Nanobody substitutions against a DUF2147 domain-containing protein

The target was a DUF2147 domain-containing protein from Candidatus Opimibacter skivensis.

Target sequence: MKTLLSTLIFFLMGLTSIYPQDYSLVGTWQGTKDGETGKFIFDKKGYAIMDQGGEKIGGKKYIAQGMTLKVIYDVNPTTDPKTIDFIIKKVDDDTEITRMVGIYKFVNEKTLILNLNTLDKVRPRKFDPHGEDQIVLSKIR

Starting nanobody, numbered sequentially along its chain: EVQLVESGGGLVQTGDSLRLSCAASGSTFNFHLMAWFRQAPGKQRELVARVSLSKKTKYADFAKVRFTISRDTAKQTVYLQMSSLRPEDTAVYYCAVTLAYLIYWGQGTQVTVSS

Predicted complex (target, then binder):
């Protein structure tokens, strides 16, 4: 009796490991919104950088509002829609100052749609091509 | 350093109109979102309206009919036109803009609507 139960548990645990890996966020992504061109840079260490006109903001260290800050991105690719948080923390004591909550999807390996709520902490539930919080990004690195 | 300067607040009577202005400086890039919030005594700060760089707007339910948000991108200025003012609109009104993952706040301008 005990051997049949052990075989079933092993089989079920094996199923969760076959789901294919989705495309990677890691890299440099460029988009245009409202006539402004910018980049999002996601690194392998979990830092996010925004680059507008060569000015890089975020990453593991930047200065804003009299604070030394870092920006971490945190994703859940297993939800539908997939979620992404941008978490702004103090470098010196890791205190979270705020976060921006969003959703993302890949159209393909080189095209990313990001919907990000910048004024409140209510996560978007769906993509809206006409929404002000949505941007289409092309991978350039 | 981003700086925000609100103006146009004051004491008015029920039924009056008022136009708030907020001039933003300290960035060479256009702000994606500009917004007005308000805070009445003893209440939480609440969104009144926001406007994107493409001039698309969102309003709180209480503001949809009586208030109009607009922006002048060349001046980096956001406006709130308030009509048919009521005593419950009495609050400190705050300008807000977004840049670089952060919200920047003005110091606020008082609006007081008397009966």
């Amino acid at each position: 009796m005990k051997t049949l139960l052990s075989t079933l548990i092993f089989f079920l645990m094996g199923l969760t490991s076959i789901y294919p890996q989705d495309y990677s966020l890691v890299g440099t992504w460029q988009g245009t919104k409202d006539g402004e061109t910018g980049k999002f840079i996601f690194d392998k260490k979990g830092y996010a950088i925004m680059d507008q006109g060569g000015e890089k903001i975020g990453g593991k260290k930047y200065i804003a509002q009299g604070m030394t800050l870092k920006v971490i991105y945190d994703v859940n690719p297993t939800t539908d829609p997939k979620t992404i948080d941008f978490i702004i923390k103090k470098v010196d004591d890791d205190t979270e100052i705020t976060r921006m909550v969003g959703i993302y999807k890949f159209v393909n390996e080189k095209t990313l749609i990001l919907n990000l709520n910048t004024l409140d902490k209510v996560r978007p539930r769906k993509f809206d091509p006409h929404g002000e919080d949505q941007i289409v990004l092309s991978k350039i690195r | 350093e981003v700086q925000l300067v609100e103006s146009g607040g004051g004491l008015v009577q029920t039924g009056d109109s008022l136009r708030l202005s907020c001039a933003a400086s300290g960035s060479t890039f256009n702000f994606h979102l500009m917004a007005w919030f308000r805070q009445a005594p003893g209440k939480q700060r609440e969104l009144v309206a926001r406007v994107s760089l493409s001039k698309k707007t969102k309003y709180a339910d209480f503001a949809k009919v009586r208030f109009t948000i607009s922006r002048d991108t060349a001046k980096q200025t956001v406006y709130l036109q308030m009509s048919s003012l009521r005593p419950e609109d009495t609050a400190v009104y705050y300008c807000a803009v977004t840049l670089a993952y952060l919200i920047y706040w003005g110091q606020g301008t008082q609006v007081t609507v008397s009966s």

All structures and binding effects described here were predicted by computation, and none was measured experimentally.

1. The first candidate combined K56R in CDR2 with A100D in CDR3. K56 had touched target E132 and hydrogen-bonded to the H130 backbone, while A100 lay against target I57. Computed binding went up, and this became the baseline. R56 formed a salt bridge with target E132. D100 kept target I57, reached A64 and made a backbone hydrogen bond to Y62, while binder L102 also gained A64. Either the charge pair or the better-anchored loop could have been responsible.

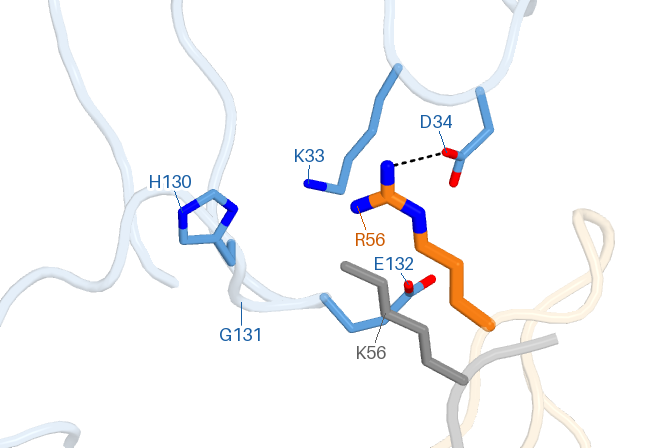
K56R near target H130 and E132, with the old side chain gray, the new one orange and target residues blue. In every panel, a dashed line is a polar contact in that particular model; some don't hold up in repeat predictions, and the text doesn't count them.

2. L102V shortened a CDR3 side chain that rested on target A64 and Q65. The modelled interaction got far weaker, and the baseline stayed. The candidate could not be placed reliably on the target, so there were no contacts to explain why valine fared badly in this sequence.

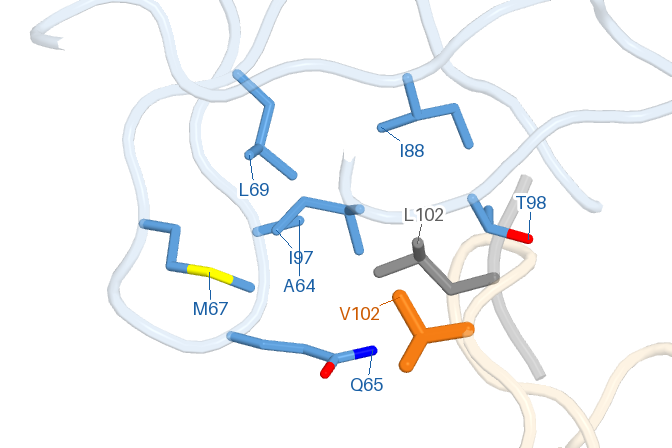
L102V with target A64, Q65 and L69.

3. D100N and Y104F came next. D100 had contacted target I57, A64 and Y62, and Y104 had leaned on target Q65. The pair was predicted to be tolerated, without real gain, and was not kept. The nanobody shifted: N100 met target M50, F104 spread over I57, A64 and Q65, and binder S27 and T28 hydrogen-bonded to target E55. Binder Y101 lost M50 and its packing against I57, so gains and losses may have cancelled.

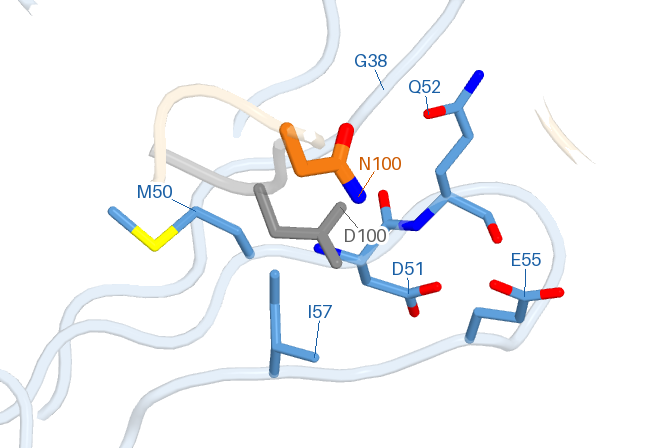
D100N near target M50, E55 and I57, with the old binder laid onto the new pose.

4. S54N replaced a CDR2 serine hydrogen-bonded to target D34, and Y104S removed the ring beside target Q65. Computed binding went down, and both were dropped. N54 touched D34 without the hydrogen bond. S104 bonded to Q65, but binder I103 lost its backbone bond to that residue and L102 left target A64. The new bond apparently did not repay these losses.

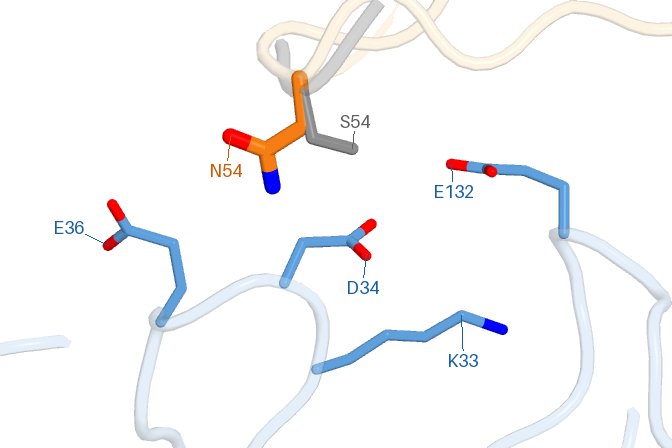
S54N beside target D34, E36 and E132.

5. Y101R was paired with I103V. Y101 had sat among target M50, I57, Y62, V71, I88 and M100, hydrogen-bonding to the M50 and I57 backbones, while I103 touched target L119 and Q65. This was predicted to be severely damaging, and the baseline stood. No dependable pose emerged. Putting a charge in a hydrophobic pocket was a likely cause, although the shorter side chain at 103 could have contributed.

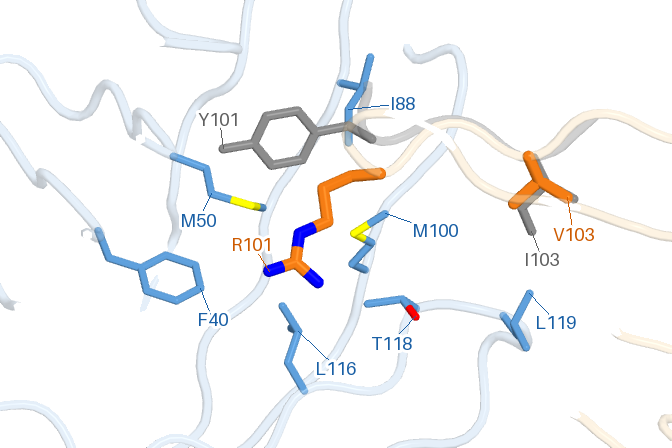
Y101R and I103V laid onto the earlier pose, near target M50, I88, M100 and L119.

6. L53R changed a leucine that grazed target E36, and R56H changed the arginine paired with target E132. Computed binding stayed about level, so neither was retained. R53 gained a salt bridge to E36, whereas H56 touched E132 without one. One charge pair had plausibly been traded for another.

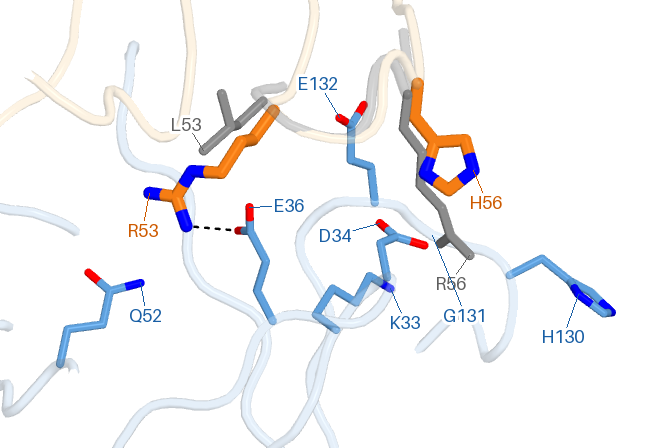
R56H and L53R with target D34, E36 and E132.

7. Y101F removed the hydroxyl from the pocket tyrosine, which had bonded to the backbones of target M50 and I57. The modelled interaction got stronger, giving a new baseline. F101 lost those bonds and the Y62 contact but kept most of its neighbours and added target F86. Elsewhere, binder H32 bonded to the target E132 backbone and R56 touched H130. A buried hydroxyl must give up its water partners, and its bonds here may not have covered that cost.

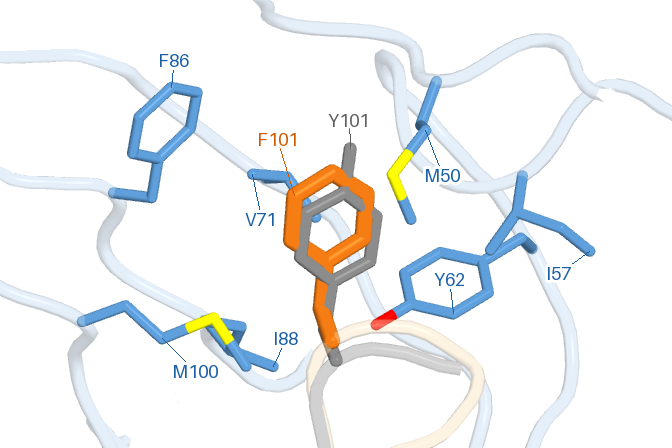
Y101F among target M50, I57, V71, F86 and I88.

8. F101W enlarged the ring in that pocket, while L102V trimmed a leucine now touching target A64, Q65 and L69. The combination was predicted to be advantageous, and both were carried forward. W101 added target F40, A48, I49 and Y62 and hydrogen-bonded to the I57 backbone; V102 kept only Q65. Fuller packing of the pocket probably drove the gain, though tryptophan was never tested alone. The contrast with candidate 2 suggested that the effect of V102 depended on its neighbour.

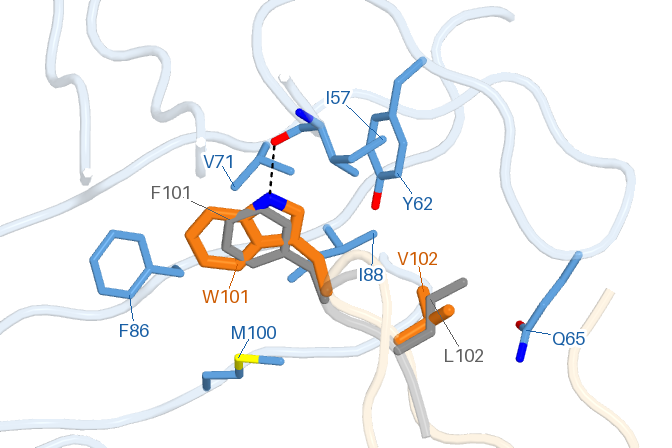
F101W and L102V with target I57, Y62, Q65 and F86.

9. R56Y replaced the arginine engaging target H130 and E132, and V102H replaced the valine against target Q65. The modelled interaction got weaker, leaving the baseline in place. H102 hydrogen-bonded to target Y62 and Q65, but binder D100 and W101 both lost Y62. Y56 had neither the salt bridge nor the H130 bond. The missing charge, competition for Y62, or both may have been to blame.

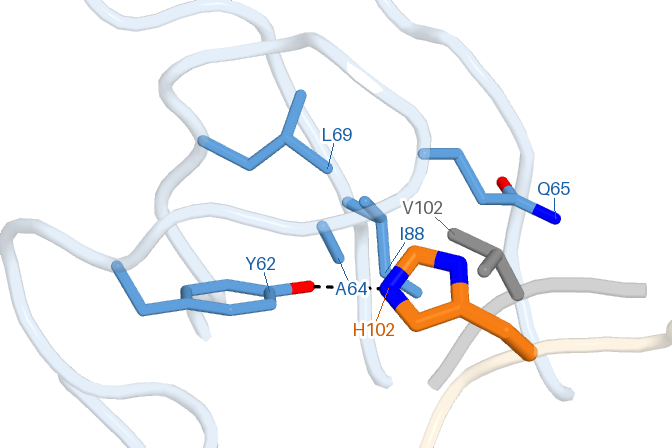
V102H beside target Y62, A64 and Q65.

10. D100F and W101F altered the aspartate contacting target I57 and Y62 and the tryptophan filling the pocket. Computed binding went down, and the candidate was set aside. F100 reached target F40, M50 and I135, but F101 lacked I57, Y62, I88 and M100. Binder V102 and I103 also lost their hold on target Q65. Since phenylalanine had fitted at 101 earlier, the adjacent rings may have forced the loop to sit differently.

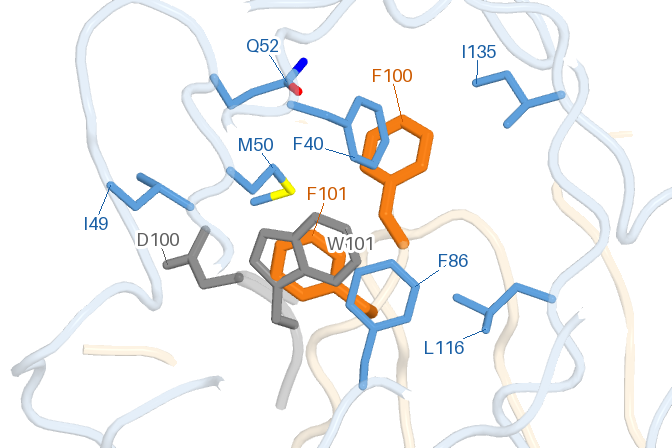
W101F and D100F near target F40, M50 and F86, with the old binder laid onto the new pose.

11. N30V changed a CDR1 asparagine that only brushed target E36. It was predicted to be tolerated, with binding essentially unchanged, and was not adopted. V30 found no lasting partner. Binder L47 gained target D120, while F29 and H32 lost target Q52 and K33, respectively. Position 30 seemed to contribute little.

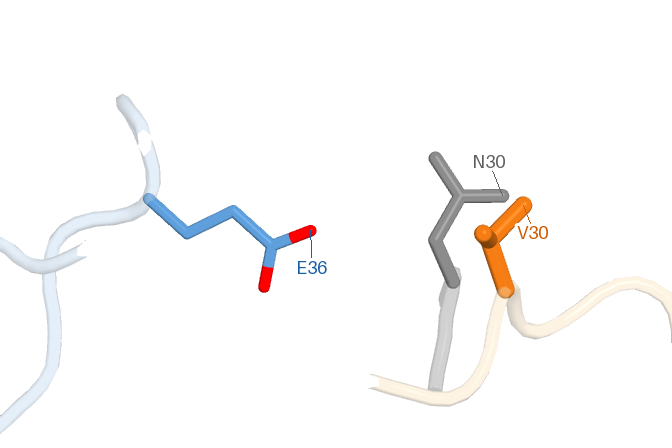
N30V near target E36.

12. A35T enlarged a residue in slight contact with target L119, and Y104N replaced the ring lying on target Q65. Computed binding went down sharply, and both were discarded. T35 still only skimmed L119, and N104 hydrogen-bonded to Q65. Binder L33 lost its packing on target L119, as did binder T98 on T118. Disturbance of this patch, loss of the ring, or both could explain the drop.

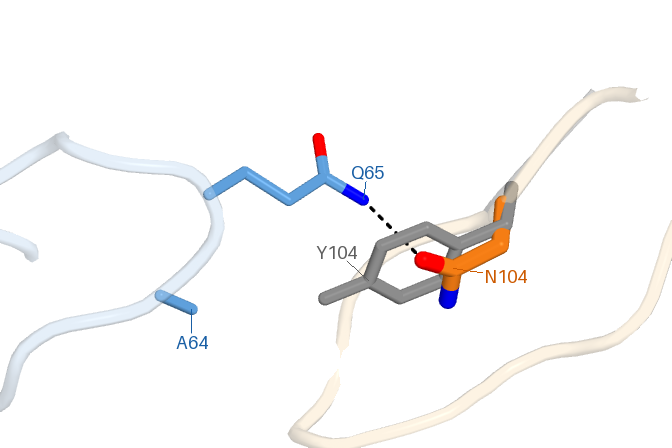
Y104N beside target A64 and Q65.

13. T98S and W101V shrank two CDR3 residues. Binder T98 had lain against target T118 and bonded to its backbone, and W101 had occupied the pocket. The pair was predicted to be damaging and went no further. S98 hardly reached T118 or L119, V101 retained only target M50 and F86, and binder D100 lost I57 and Y62. New contacts from binder N30 and L99 probably could not offset an underfilled pocket and the lost bonds.

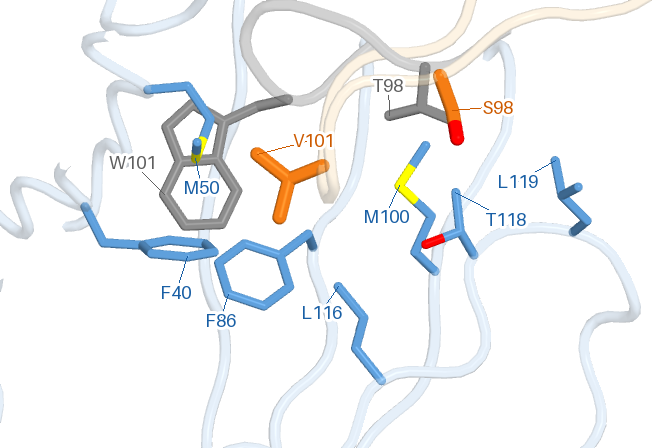
W101V and T98S near target M50, F86 and T118, with the old binder laid onto the new pose.

14. L53N put a neutral amide where leucine had rested on target D34. The modelled interaction was much the same, and the baseline kept leucine. N53 made only glancing contact with D34, and binder S52 lost its hydrogen bond to target E132. The leucine's packing therefore appeared dispensable.

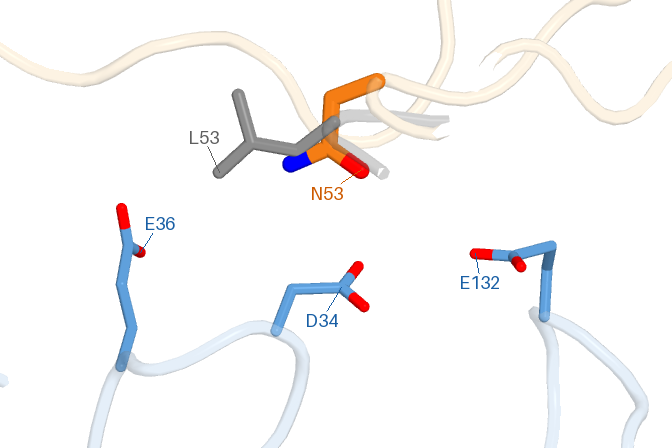
L53N with target D34, E36 and E132.

15. L53K and S54K introduced two lysines into CDR2. L53 had touched target D34, and S54 had been just within reach of D34 and E132. Computed binding went up, and both joined the baseline. K53 formed a salt bridge with target E36, and K54 lay against D34. Added positive charge likely suited this acidic patch, although the two contributions could not be separated.

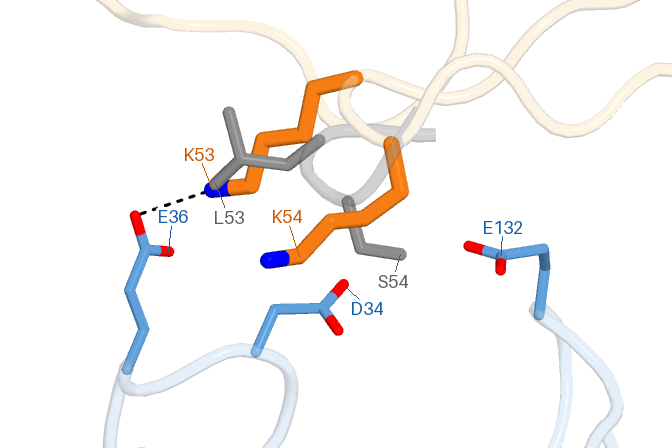
S54K and L53K with target D34, E36 and E132.

16. F29K and L33D placed charges in CDR1. F29 had no stable target partner, whereas L33 sat against target L119. The modelled interaction got much weaker, and neither was kept. K29 formed a salt bridge with target E55, and D33 hydrogen-bonded to T118 while still touching L119, but binder T98 lost both its bond and its packing with T118. That loss and a carboxylate beside a hydrophobic residue may have outweighed the new polar contacts.

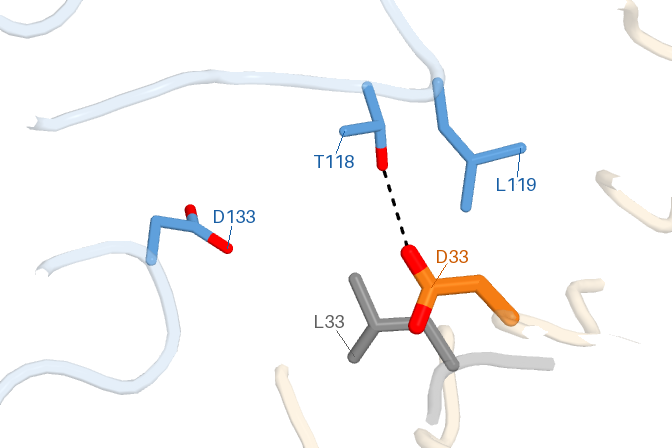
L33D near target T118, L119 and D133.

Candidate 15 was the best overall, with far stronger predicted binding than the start and a confidently modelled interface. It carried L53K, S54K, K56R, A100D, Y101W and L102V.

Final sequence: EVQLVESGGGLVQTGDSLRLSCAASGSTFNFHLMAWFRQAPGKQRELVARVSKKKRTKYADFAKVRFTISRDTAKQTVYLQMSSLRPEDTAVYYCAVTLDWVIYWGQGTQVTVSS

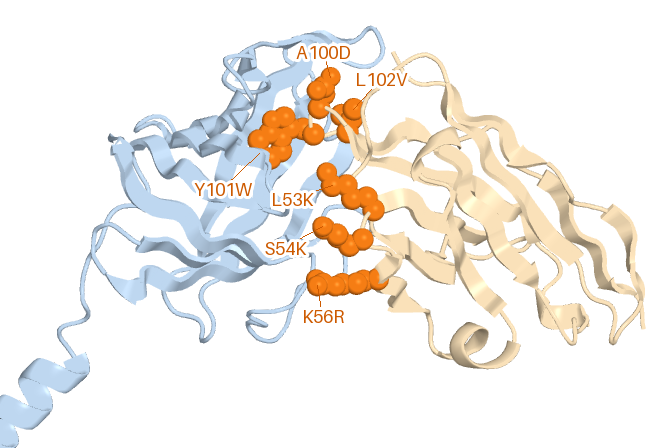
The final complex, with the target pale blue, the binder pale orange and side chains differing from the start as orange spheres.

The predictions favored a large aromatic side chain at binder position 101, filling the target pocket lined by F40, M50, I57, V71, F86, I88 and M100. Phenylalanine outperformed tyrosine, and tryptophan together with V102 did better still. Around this anchor, the best design kept backbone-mediated hydrogen bonds from binder T98, D100 and I103 to target T118, Y62 and Q65, respectively. It also kept hydrophobic L33, F37 and I103 against target L119 and an aromatic ring at 104 against Q65.

In CDR2, the predictions favored positive charge, with binder R50, K53, K54 and R56 facing target D133, E36, D34 and E132, respectively. They disfavored candidates with a charged or small residue at 101, a bulky ring at 100, a small polar residue at 104 or an acid at 33, although each of these was tested alongside another substitution. New hydrogen bonds were a poor trade when established packing and backbone bonds were lost with them.